# Fitting a helical minibinder to a loop-rich protein surface

A surface made mostly of loops poses a mixed chemical problem. Proline and tryptophan rings lie beside charged side chains and exposed backbone, and a partner must cover the nonpolar parts without stranding polar groups away from water. Here that surface belongs to a peptidase C-terminal archaeal/bacterial domain-containing protein from Chloracidobacterium, and the partner is a 93-residue minibinder. However plausible they look, the structures and binding effects described are computed predictions, not measurements.

Target sequence: MRFRSMLHRFSRRQLLAGLVLSLTTAVSPVLGQSRRATRIRFTPGASSSTVTGVLPPRTTWRKYVLRANAGQTLTFAVSRTNPQLGVSVYDEIDGKEEPSGEPLTGVAPPTRTGEVTLPVRGDYFLYVWPIKPVKLTTPIKYSLTVEIR

Starting binder: GLTAKKAEKLFKKLHKLLKEGKAEEAYKELEEFHNKYKKEIAGMPYPGFINMLFNGMLHAIKKAGTSDDPEEYIKKFDDVADYLVNLFKVIEE

Each variant is made from, and compared with, the working design, meaning the best one so far. Mutations always refer to the binder.

## L53M+H59W

Both positions lie in binder helix 3, where L53 grazes target A108 and H59 rests against target E102. The modelled interface improves, and this variant becomes the working design.

The binder shifts its pose. M53 reaches target W129, while W59 hydrogen-bonds to target E102 and lies against both it and P103. An indole offers a donor and a broad nonpolar face, which plausibly suits a glutamate beside a proline, but either mutation could account for the gain.

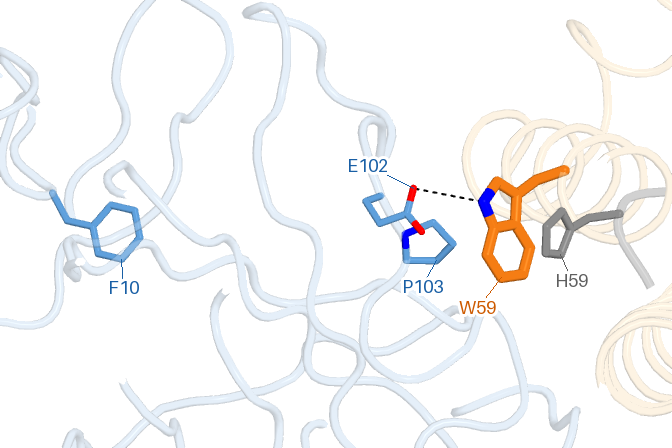
H59W near target F10, E102 and P103, with the old side chain gray, the new one orange and target residues blue. Dashes in these pictures mark polar contacts in a single prediction; the text goes by what most predictions agree on, which may be fewer bonds.

## M53L+V80G

M53, which contacts target W129, returns to leucine, and V80 in helix 4 gives up the side chain that meets target V107. Together the mutations improve the modelled interface, and both are carried forward.

L53 and G80 only skim the target, but binder M52 now reaches target W61, and binder W59 reaches target V107. Removing the valine may let the helices settle more favorably, although its effect is not isolated.

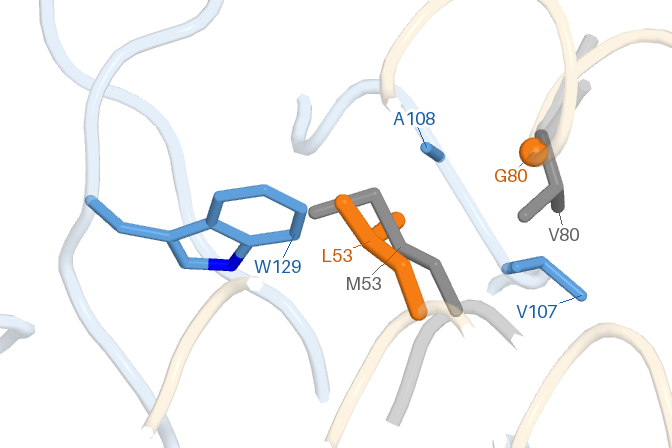
M53L+V80G with target V107, A108 and W129.

## L53I

Binder L53 lightly brushes target V107, A108 and W129. With its isomer isoleucine, the modelled interface is essentially unchanged, so leucine stays. I53 sits more firmly against W129, which suggests that closer contact at this position adds little by itself.

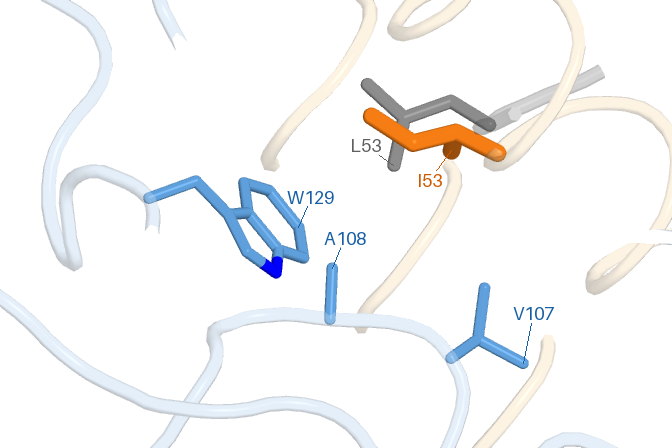
L53I with target V107, A108 and W129.

## D79I+Y83F

In helix 4, D79 has only glancing contact with target A108. Binder Y83 nestles among target A108, P109, W129, I131, K132 and P133, and hydrogen-bonds to the backbone of P130. The modelled interface deteriorates sharply, and neither mutation is kept.

No reliable bound arrangement emerges. Phenylalanine lacks the tyrosine hydroxyl, so losing the backbone bond is a reasonable explanation, but replacing a charged aspartate with isoleucine may also contribute.

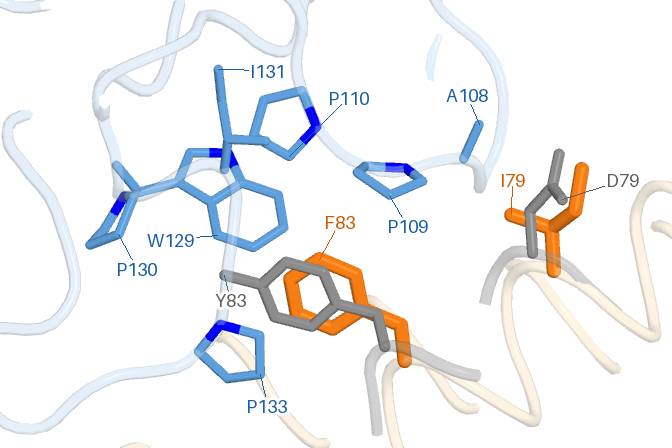
D79I+Y83F with target residues including A108, P109, W129, P130 and P133.

## W59N+P70K

Binder W59 covers target E102, P103 and V107, whereas P70 in helix 4 has no lasting contact with the target. This pair makes the modelled interface deteriorate and is set aside.

N59 hydrogen-bonds to the backbone of target S100 and G101. Elsewhere, binder N55 bonds to the backbone of target P99, and binder K63 forms a salt bridge with target E102. These polar links, which must compete with water, may not repay the lost ring surface, though an indirect effect of P70K remains possible.

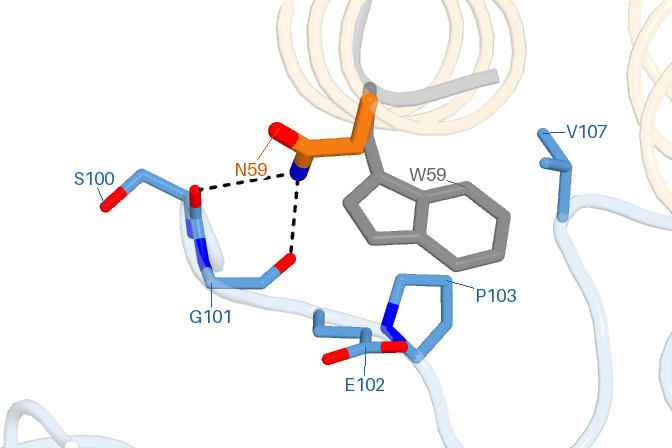
W59N with target S100, G101, E102, P103 and V107.

## N51D

N51 in helix 3 touches target E98 and hydrogen-bonds to it. The modelled interface holds about level when aspartate takes its place, and the working design keeps asparagine. D51 has no persistent target contact, as might be expected of one carboxylate near another, so the original bond appears to contribute little.

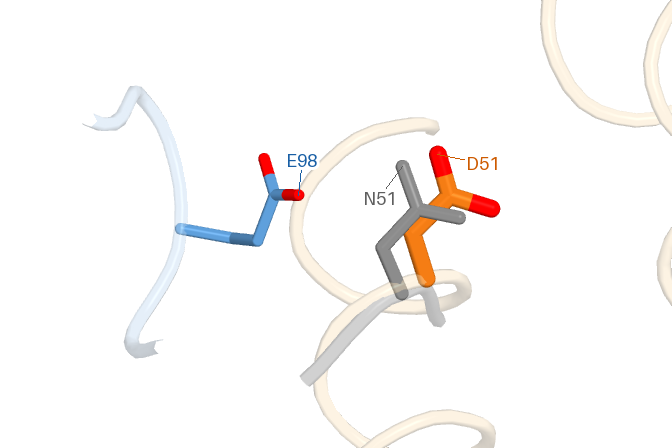
N51D with target E98.

## Y46L+Y83W

Y46, in a binder loop, lies against target R58 and hydrogen-bonds to the backbone of target L136. Binder Y83 occupies its niche around target P109, W129 and P133, bonded to the P130 backbone. With both tyrosines replaced, the modelled interface deteriorates, and the variant is dropped.

L46 contacts target T60 and loses the backbone bond. W83 keeps the tyrosine's neighbors but bonds to the backbone of target I131 instead. The cost could come from the lost loop attachment, the altered bonding geometry, or both.

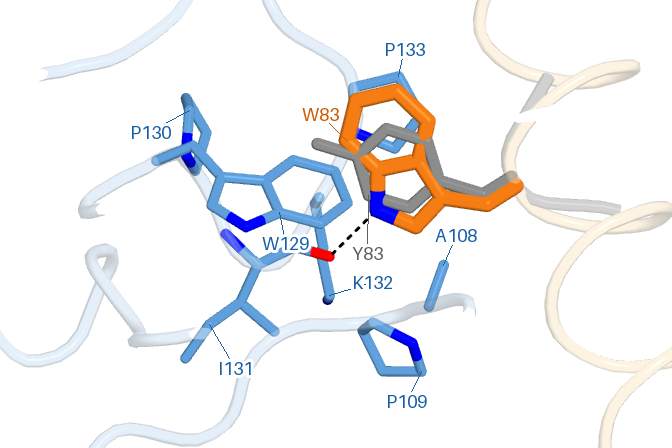
Y83W with target A108, P109 and W129 through P133.

## Y83Q

Glutamine replaces the binder tyrosine that lies between target P109, W129 and P133 and bonds to the P130 backbone. The result is a severe deterioration of the modelled interface, and tyrosine stays.

The binder can no longer be placed with confidence. Because this mutation comes alone, the loss belongs to position 83. Glutamine can donate a hydrogen bond, but it probably cannot substitute for the rigid, largely nonpolar body of tyrosine.

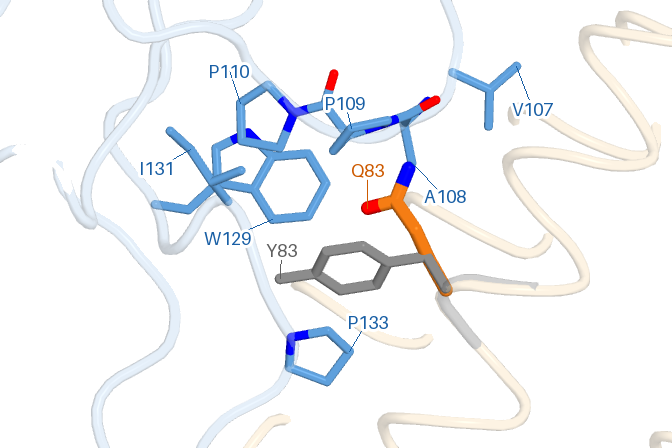
Y83Q laid onto the earlier design's pose, with target residues including A108, P109, W129, I131 and P133.

## M52W+G80F

M52 in helix 3 fits against target W61, P99 and W129, while binder G80 scarcely meets target V107 and A108. When both are enlarged, the modelled interface deteriorates, so the working design stands.

W52 adds target Y90 and Y127 to its neighbors, and F80 meets target V107. However, binder W59 loses V107 and binder Y83 loses target P109. The added bulk seems to gain local contact at the expense of the fit elsewhere, with neither mutation singled out.

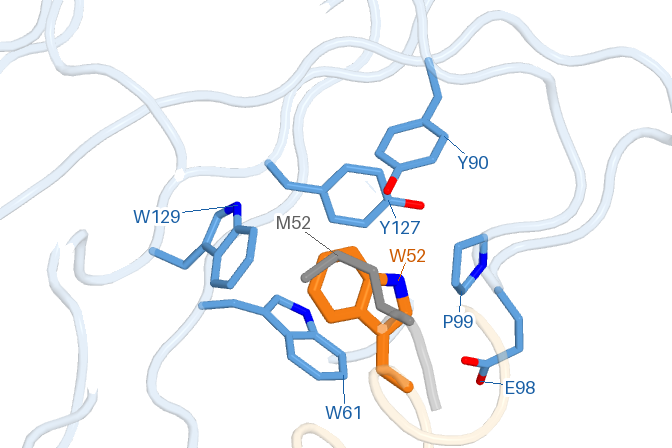
M52W with target W61, Y90, E98, P99, Y127 and W129.

## L53I+Y83R

Binder L53 sits just within reach of target V107, A108 and W129, and Y83 presses on the last two from its niche beside target P130. Here the modelled interface deteriorates greatly, and the pair is discarded.

The prediction yields no dependable pose. Since L53I alone makes little difference, arginine is the likely cause: its flexible, charged side chain seems ill suited to a site lined largely by nonpolar groups.

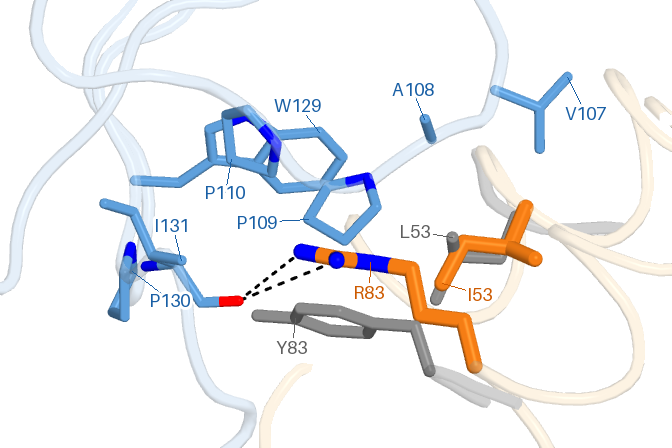
L53I+Y83R with target V107 through P110 and W129 through I131.

## F49Y+M52R

F49 in helix 3 contacts target T60, W61 and W129, and binder M52 shares those tryptophans while also touching target P99. Little changes in the quality of the modelled interface, and neither mutation is adopted.

Y49 retains the phenylalanine's partners. R52 turns to target Y90 and Y127, and binder N86 loses contact with target P133. Arginine often lies well against aromatic rings, which may offset the lost methionine contacts, although the two mutations could also be cancelling each other.

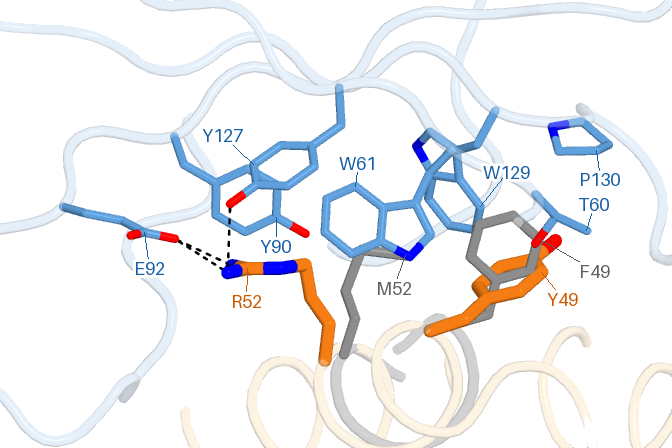
F49Y+M52R with target residues including T60, W61, Y90, Y127 and W129.

## W59K+V90A

Binder W59 spans target E102, P103 and V107, and V90 in helix 4 sits against target P133, V134 and K135. A large deterioration of the modelled interface follows, leaving the working design as it is.

K59 contacts target G101 and E102 but not P103 or V107, and A90 hardly reaches the valine's partners. A new salt bridge from binder K63 to target E102 does not rescue the variant. Thinner nonpolar contact in separate places probably explains the loss, in unknown shares.

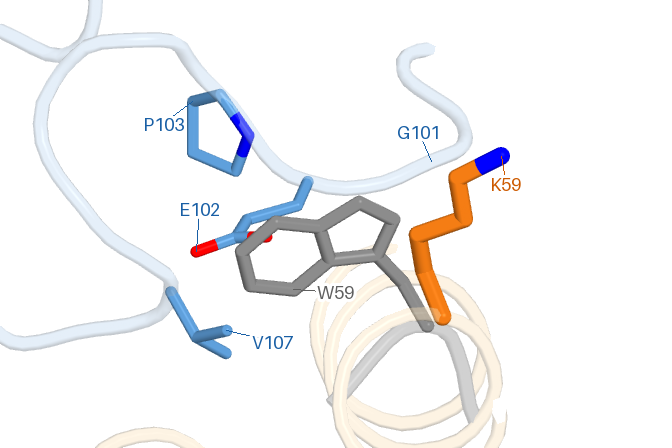
W59K with target G101, E102, P103 and V107.

## N51D+I91V

Binder N51 hydrogen-bonds to target E98, and I91 in helix 4 makes marginal contact with target K135. The modelled interface neither improves nor deteriorates appreciably, and the pair is not retained. D51 again lets go of E98, while V91 remains at the fringe of K135. Both positions appear tolerant of these small changes.

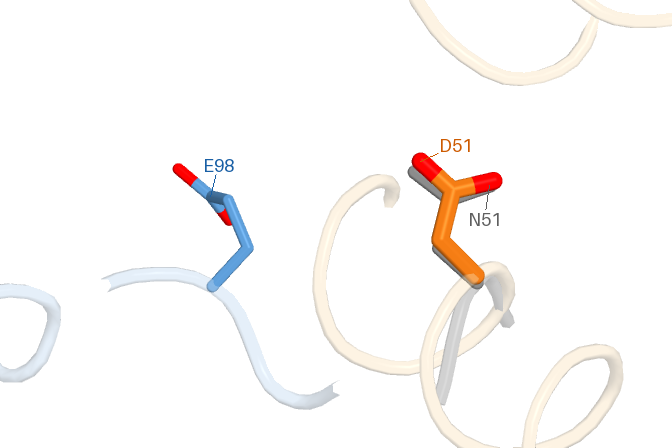
N51D, from the paired variant, with target E98.

## Y46V+D79I

Binder Y46 leans on target R58 and bonds to the L136 backbone, while binder D79 just grazes target A108. On replacing them, the modelled interface deteriorates steeply, and both original residues stay.

V46 contacts target T60 without the backbone bond, and I79 rests on A108. Valine may be too short to secure the loop, and it has no side-chain donor. Yet D79I also accompanies the large loss with Y83F, so it may carry a penalty of its own.

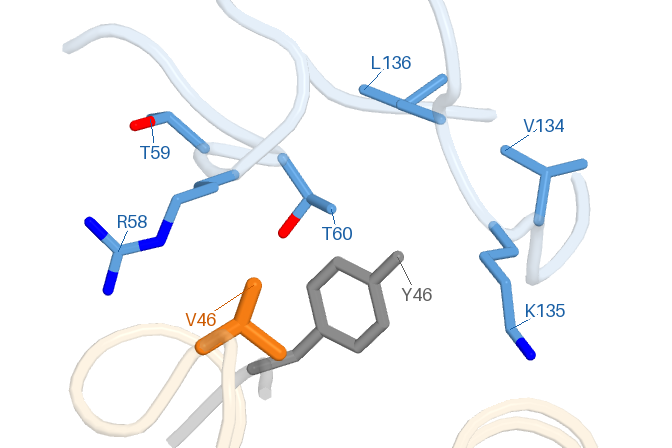
Y46V with target R58 through T60 and V134 through L136.

## M52I+V90W

Binder M52 touches target W61, P99 and W129, and binder V90 lies along target P133, V134 and K135. The modelled interface deteriorates by a wide margin, and the variant goes no further.

I52 loses W129. W90 gains a hydrogen bond to the P133 backbone but gives up V134 and K135. Shape is a plausible problem at either position, since isoleucine lacks methionine's reach and tryptophan is much bulkier than valine.

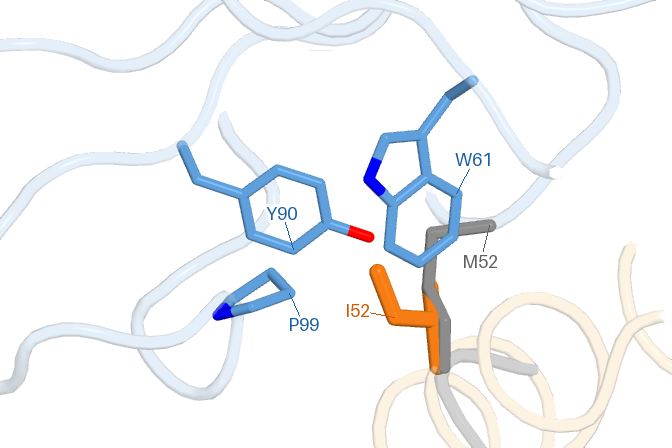
M52I with target W61, Y90 and P99, the old binder laid onto the new pose.

## F49W

The phenyl ring of binder F49 rests against target T60, W61 and W129. With tryptophan in its place, the modelled interface improves, making this the working design.

W49 keeps those partners, extends to target P130 and L136, and hydrogen-bonds to the T60 backbone. Binder Y46 also gains contact with target K135. The benefit belongs to this single mutation, probably because the indole fills more of the site while presenting its NH to a backbone carbonyl.

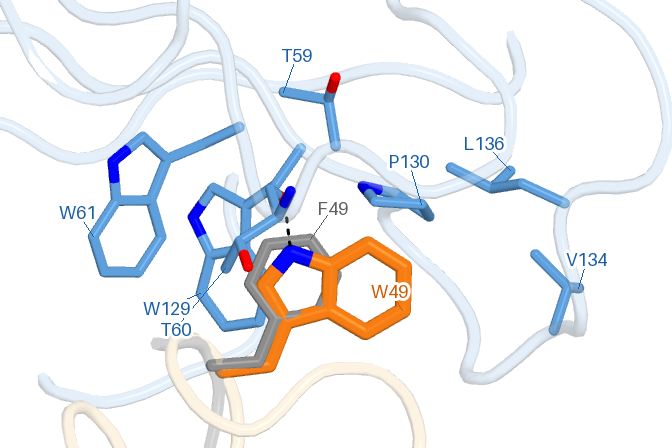
F49W with target residues including T60, W61, W129, P130 and L136.

## Y83V+N86E

Binder Y83 now contacts target A108, P109, W129, K132 and P133 and still bonds to the P130 backbone. N86, a turn along helix 4, touches target P133. Under these mutations the modelled interface deteriorates, and they are left out.

V83 keeps A108, P109 and P133 but loses W129, K132 and the backbone bond. E86 contacts target K132 and P133, while binder L53 slips off target W129. Valine seems to fill only part of the tyrosine's niche, though the effect of N86E cannot be separated.

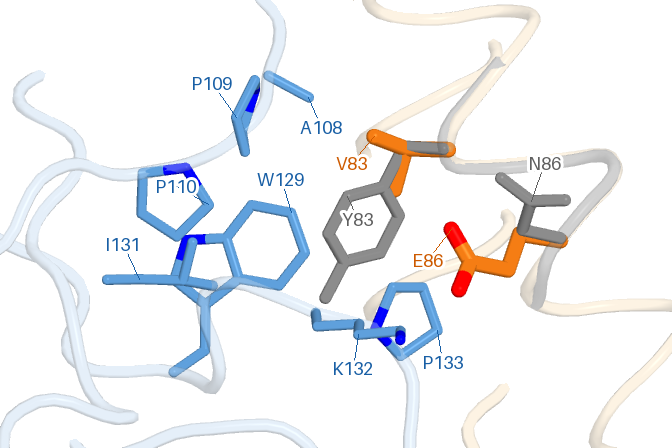
Y83V+N86E with target residues including A108, P109, W129, K132 and P133.

## F49W+H59W+V80G

The best design overall differs from the start by F49W+H59W+V80G, position 53 having returned to leucine. Its modelled interface is greatly improved over the starting one and is predicted with confidence.

Final binder: GLTAKKAEKLFKKLHKLLKEGKAEEAYKELEEFHNKYKKEIAGMPYPGWINMLFNGMLWAIKKAGTSDDPEEYIKKFDDGADYLVNLFKVIEE

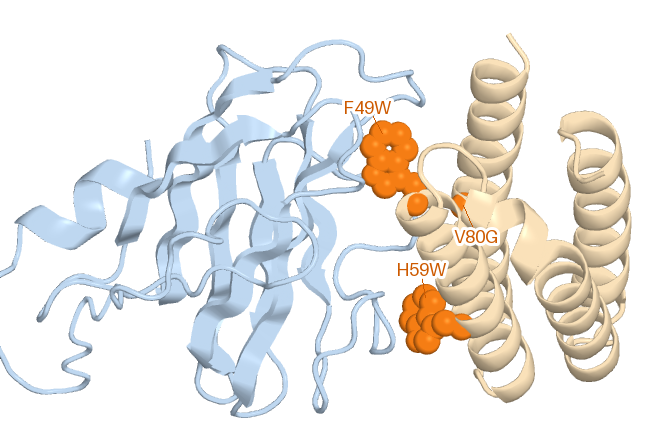
The whole final complex, with the target pale blue, the binder pale orange and side chains that differ from the start as orange spheres.

## What this target wants from a binder

The predictions favor aromatic side chains that cover nonpolar surface and also supply a hydrogen bond. The clearest cases are tryptophan at binder position 49, against target W61 and W129 and bonded to the T60 backbone, and tyrosine at 83, among target P109, W129 and P133 and bonded to the P130 backbone. Paired mutations suggest the same preference for tryptophan at 59, over target E102 and P103, and tyrosine at 46, beside target L136.

Around these rings, and again on paired evidence, the predictions favor a long, flexible residue such as methionine at binder position 52, glycine at 80 and a compact valine at 90. Positions 51, 53 and 91 tolerate the modest changes tried.

The models argue against replacing binder Y83, especially with glutamine or arginine, and more tentatively against polar chains in place of W59, aliphatic residues at 46, isoleucine at 79 and large rings at 52, 80 or 90. Extra hydrogen bonds and salt bridges bring no predicted gain in the variants that also give up established nonpolar contact.